# Mutational analysis of a minibinder against an ASCH domain-containing protein

The binder covered a surface of the target, an ASCH domain-containing protein, where helices met neighboring strands. The helices presented aromatic and aliphatic side chains bordered by aspartates, and the strands contributed a tyrosine next to basic residues.

Target sequence: MSKAVLISIRPKWVEKIASGEKTIEVRKTRPNLPTPFKAYIYCSQGNDARRLRGSWGKVIGEFTCDRIYKIDKDSTDFLFKAGGLSVYKQAAEKKCGLCVAMTDDELHGYLGHCQGYGWHISDLRIYDEARELSEFTGLRNTRFGAAPYDIKRPPQSWCYVLEDYHA

Starting minibinder, 66 residues: MSEEEREDRLMSRLFYELVRSNPEMRRALVRYGRETKSESKRRFVIRAARRLFPPEEAAETVRLLQ

In the starting model, the binder's first helix laid M11, L14 and F15 across a hydrophobic patch that included target Y69, F78, L79 and Y88. Its second helix gathered around target F78, and its third reached target D74 and D77. All structures and binding effects were computed, and none was measured experimentally. Each mutant was made from, and compared with, the best design so far, called the template.

## 1. E7D, K37R and E60R

Predicted affinity increased with E7D, K37R and E60R. In the binder's N-terminal loop, the shorter D7 kept the glutamate's salt bridge to target R67 and its contact with target Y69. Binder positions 37 and 60 made no lasting contact before or after. The contacts did not explain the gain, and all three mutations were carried forward.

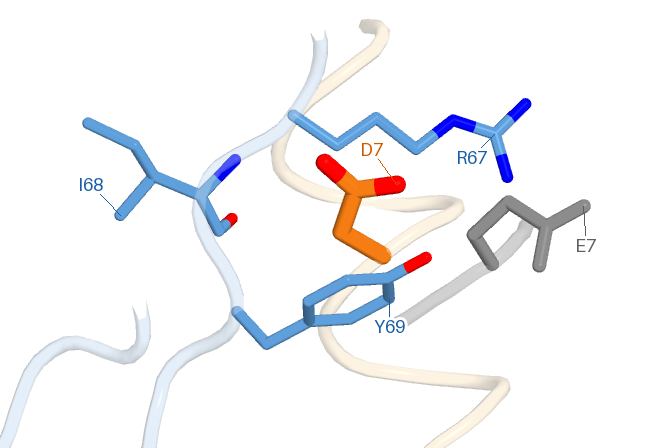
E7D near target R67, I68 and Y69, with the old side chain in gray, the new one in orange and target residues in blue. Only one of the repeated predictions is pictured each time, with dashes for its possible hydrogen bonds; only those that persist from model to model count as bonds in the text.

## 2. D7N and F15L

Combining D7N with F15L sent computed binding sharply down. The mutant could not be placed reliably on the target. D7N removed the charge that paired with target R67, and F15L removed a ring that lay against target S75, F78 and L79. Either loss could have been responsible.

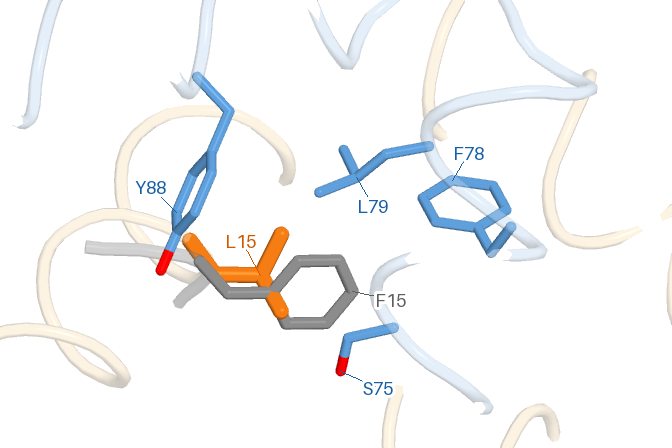
F15L beside target S75, F78, L79 and Y88.

## 3. D8F, L10E and F15L

D8F, L10E and F15L together were predicted to diminish binding greatly, and no dependable binding mode emerged. In the template, binder D8 formed a salt bridge with target K70, while binder L10 touched target Y69 and C96. The mutant removed that acid, put a charge in place of the leucine and shrank the side chain at position 15, so the effects could not be separated.

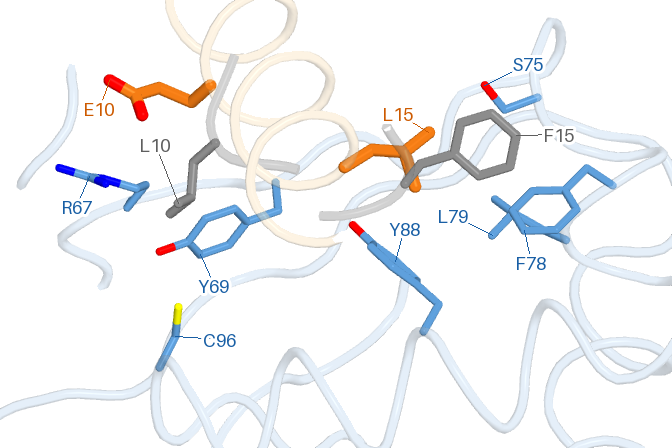
F15L and L10E with target residues including Y69, F78, L79 and C96.

## 4. D7N

D7N alone caused a large decrease in predicted affinity, leaving the binder's placement uncertain. Asparagine is about the size of aspartate but is neutral and cannot form the salt bridge to target R67. Negative charge therefore appeared important here. Because this mutation sufficed for a large loss, mutant 2 said little about F15L.

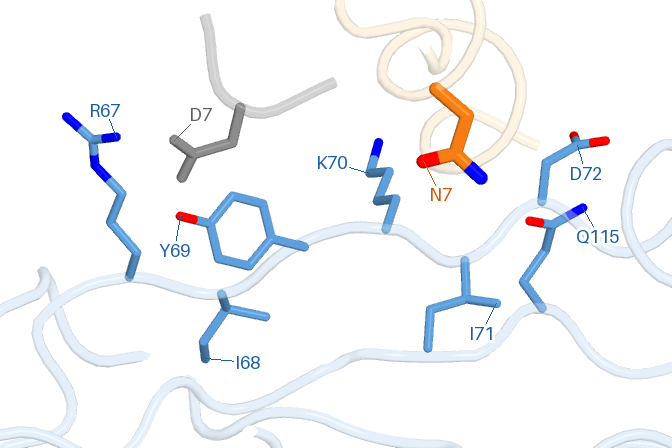
D7N, laid onto the template's pose, near target R67, Y69 and K70.

## 5. M11L

Computed binding went up with M11L, which entered the template. Like methionine, leucine rested against target Y69 and Y88 and made a backbone hydrogen bond to Y88.

Nearby, binder D8 gained a salt bridge to target R67, a backbone-to-backbone hydrogen bond with target I68 and contact with target Y69. Binder D7, D8 and E17 lost interactions with target Y69, K70 and K95, respectively. The benefit in this template may have come from the loop settling against the strand, since the contacts of residue 11 itself were unchanged.

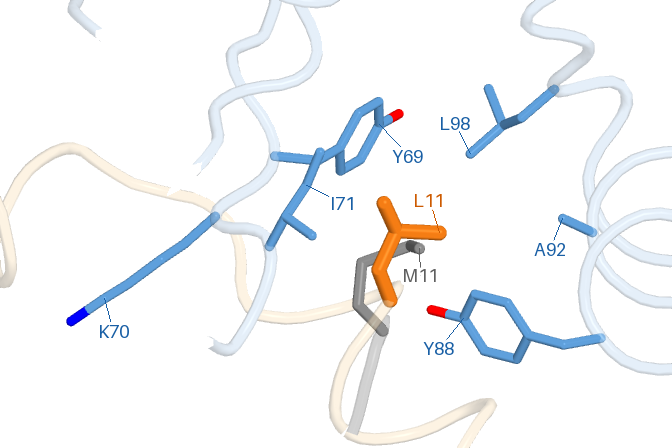
M11L among target Y69, I71, Y88 and A92.

## 6. F44R

Predicted affinity decreased steeply with F44R, and the complex was no longer modelled with confidence. The phenylalanine, in the binder's third helix, had leaned on target D74 and S75. Although arginine could in principle pair with D74, a flexible, charged chain apparently could not replace the ring's packing.

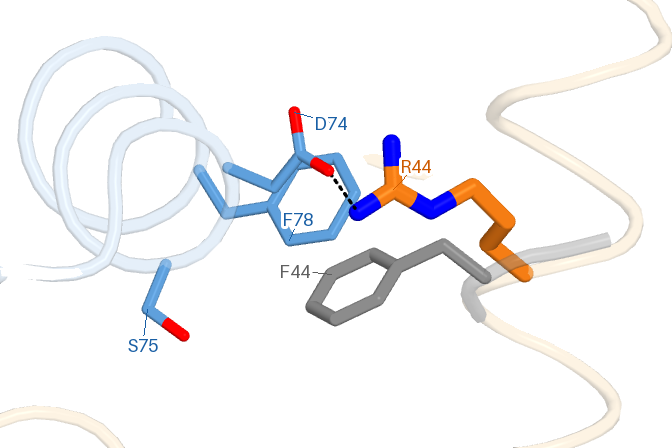
F44R next to target D74, S75 and F78.

## 7. E3Q and R6D

The pair E3Q and R6D was predicted to boost binding, and both were retained. Binder R6 had hydrogen-bonded to target N32 but sat near the like charge of target R30. Aspartate formed a salt bridge with that arginine, touched target P34 and hydrogen-bonded to target T35, including its backbone. Binder Q3 also settled against target R30, which E3 had only grazed. Turning repulsion into attraction was a plausible cause, although neither mutation was tested alone.

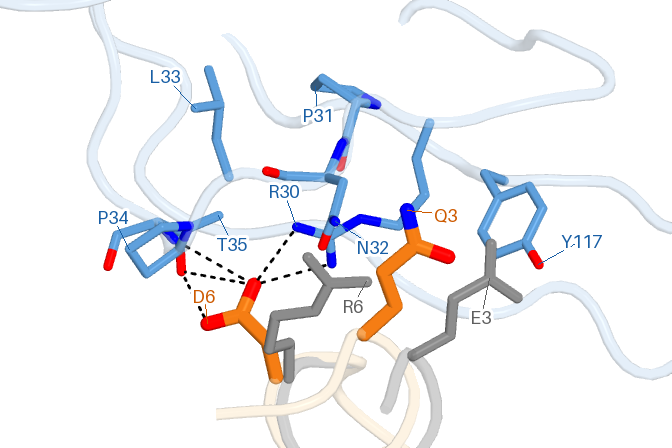
R6D and E3Q beside target R30, N32, P34 and T35.

## 8. D6R and L11M

The reversions D6R and L11M drove computed binding far down. Binder R6 held no steady contact, giving up the aspartate's interactions with target R30, P34 and T35. Binder D7 also lost a salt bridge to target R30, and binder D8 its backbone bond to target I68. Methionine kept leucine's contacts, which suggested, without proving, that position 6 was the main cause.

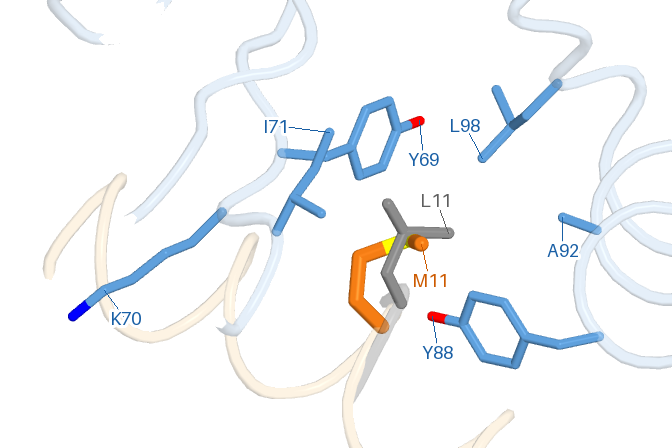
L11M near target Y69, I71, Y88 and A92.

## 9. Q3E and L11F

A large decrease in predicted affinity followed Q3E and L11F. Binder residue 3 lost its contact with target R30. Binder F11 kept leucine's partners and also reached target I71, but binder D6 lost packing with target R30 and P34 and its bond to the T35 backbone. Either the bulkier ring or the added charge may have unsettled the loop.

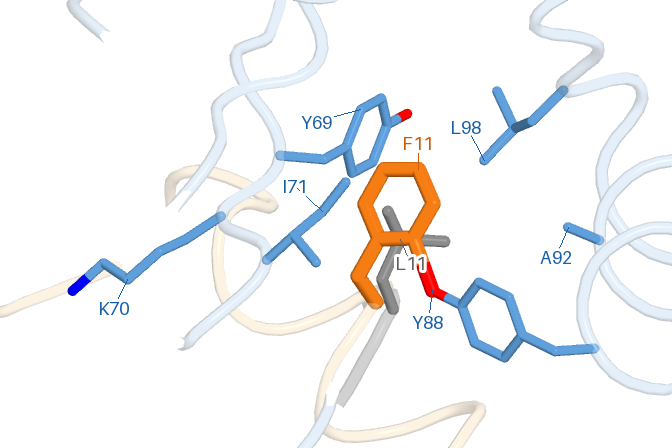
L11F among target Y69, I71, Y88 and L98.

## 10. Q3R and M25F

With Q3R and M25F, computed binding went down markedly. Binder R3 did not keep glutamine's contact with target R30, possibly through charge repulsion, and binder D6 lost its salt bridge to the same residue. In the second helix, F25 still met target F78 and G84 but exchanged V87 for L79. Neither mutation could be blamed individually.

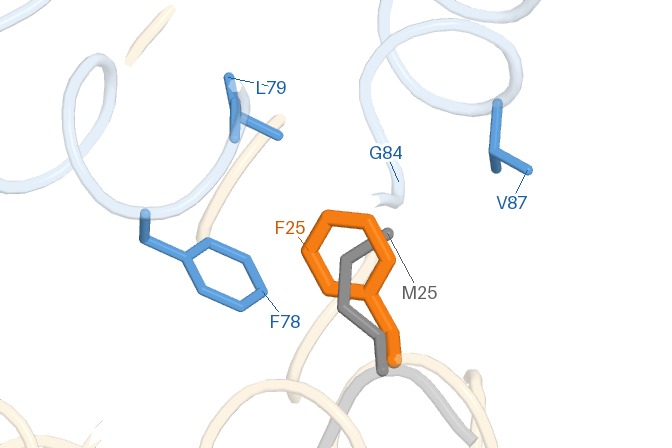
M25F beside target F78, L79, G84 and V87.

## 11. L11M and L52V

L11M with L52V increased predicted affinity, and this mutant became the template. Methionine kept the contacts with target Y69 and Y88 and extended to A92. Binder position 52, in the third helix, had no steady target contact in either form.

Elsewhere, binder M25 reached target L79 and binder K41 gained a salt bridge to target D74, while contacts with target K81, A82 and A91 lapsed. Since the opposite exchange had helped in mutant 5, the gain could have reflected L52V or the changed loop sequence around residue 11.

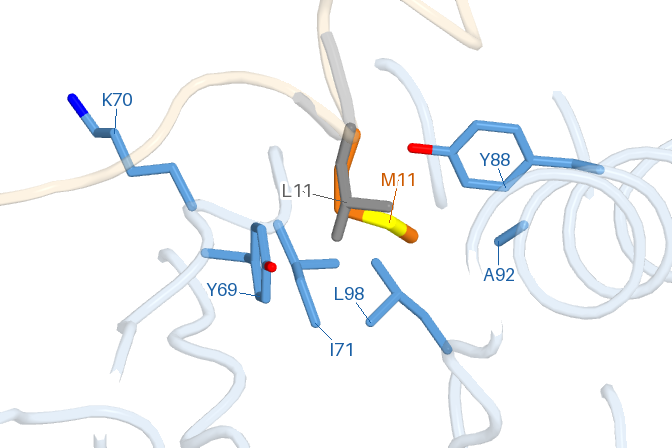
L11M with target Y69, Y88, A92 and L98.

## 12. L14I and Y32W

L14I and Y32W were predicted to diminish binding. Binder I14 kept its contact with target A92 and added Y88, while binder M11 lost contact with target Y69. In the binder's second helix, W32 lay against target F78 and K81 but lacked the tyrosine's hydrogen bond to target D77. That missing bond or the altered first-helix packing may have accounted for the decline.

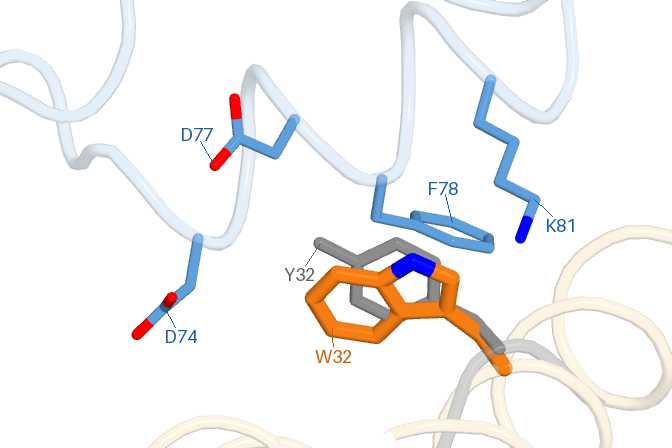
Binder Y32W near target D74, D77, F78 and K81.

## 13. M11E

Computed binding went down drastically with M11E, and the model offered no trustworthy arrangement of the complex. Methionine had nestled among target Y69, Y88 and A92. Burying a carboxylate in these largely nonpolar surroundings probably carried a high desolvation cost.

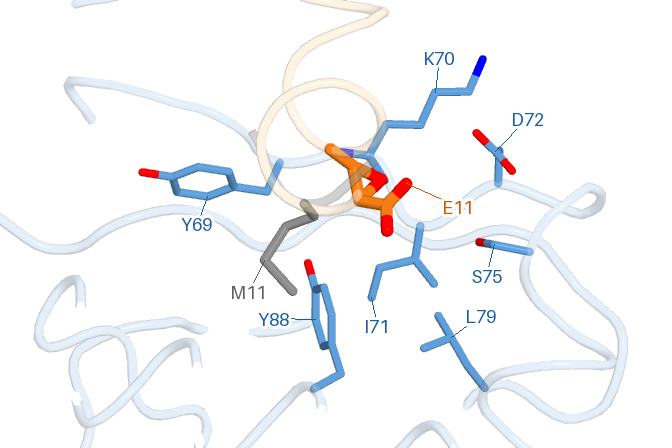
M11E among target Y69, I71, L79 and Y88.

## 14. L10K

The single mutation L10K greatly decreased predicted affinity. Leucine had covered target Y69 and C96, whereas lysine found no stable partner. The binder shifted, gaining contacts with target A82, V87 and A91 while its D6 lost interactions with target R30 and P34. A hydrophobic residue at the start of the first helix thus seemed to help position the adjoining loop.

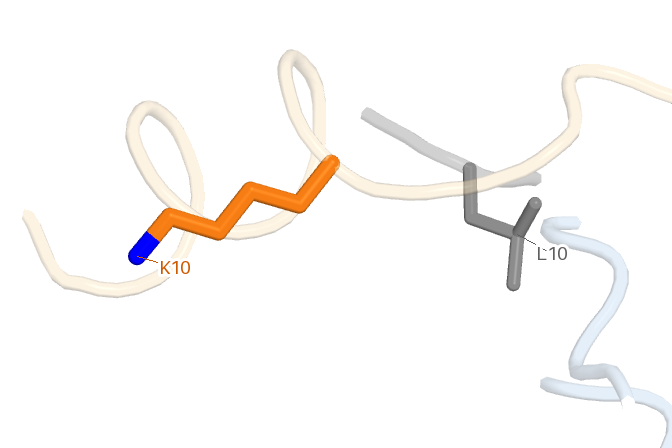
L10K, with the old binder laid onto the new pose and no target residue close enough to be drawn.

## 15. D7Y and F44N

Together, D7Y and F44N were predicted to diminish binding severely, and the binder's position could not be established. In this template, D7 formed a salt bridge with target R30 and touched target K70 and Y117. Tyrosine removed that charge, while F44N removed the ring adjoining target D74 and S75. Both positions had been sensitive to single mutations, so both may have contributed.

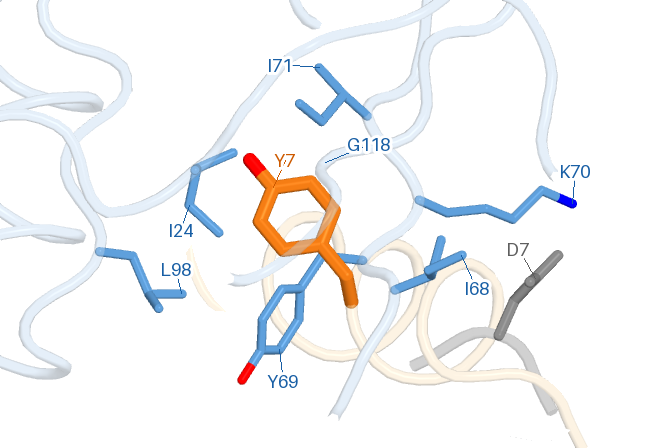
D7Y, laid onto the template's pose, near target I68, Y69, K70 and I71.

## 16. D7E, D8M and M11F

Computed binding went far down for D7E, D8M and M11F. Binder E7 paired with target R67 instead of R30. Binder M8 kept the backbone bond to target K70 but lost the aspartate's links to target R67, I68 and Y69. Although binder F11 added target I71 and L98 to its contacts, binder D6 lost its salt bridge to target R30. As in mutant 9, wider packing at position 11 came with a less engaged loop.

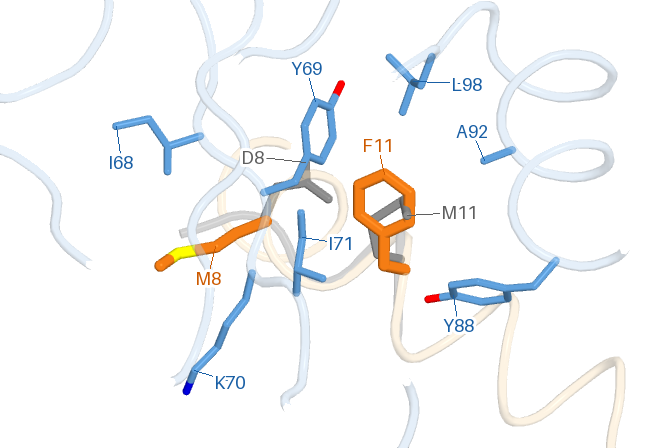
M11F and D8M with target residues including I68, K70, I71 and Y88.

## Final design

Mutant 11 was the best design overall, with a large increase in predicted affinity over the start. It carried E3Q, R6D, E7D, K37R, L52V and E60R, with methionine restored at position 11, and its interface was modelled with confidence.

Final sequence: MSQEEDDDRLMSRLFYELVRSNPEMRRALVRYGRETRSESKRRFVIRAARRVFPPEEAARTVRLLQ

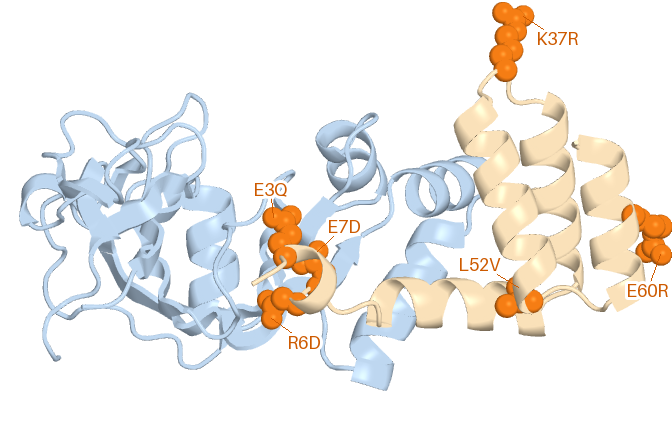
The final complex, with the target in pale blue, the binder in pale orange and side chains that differ from the start as orange spheres.

## What the target favored

The predictions favored an acidic binder loop against the target's basic residues, with aspartates at positions 6 and 7 facing target R30. Another at position 8 paired with target R67 and bonded to the strand through its backbone.

In the first helix, they favored hydrophobic side chains over target Y69, Y88 and A92: leucine at 10, methionine or leucine at 11, and leucine at 14. Binder F15, M25, A28 and L29 surrounded target F78. At the acidic edge formed by target D74 and D77, binder Y32 supplied a hydrogen bond, K41 salt bridges and F44 aromatic packing.

The clearest changes to avoid were neutralizing binder position 7 and placing a charge at 10, 11 or 44. Arginine at 6, phenylalanine at 11, leucine at 15 and tryptophan at 32 also looked unfavorable, although they were assessed only alongside other mutations. Mutants that gained hydrophobic contacts while loosening the acidic loop were predicted to bind less well.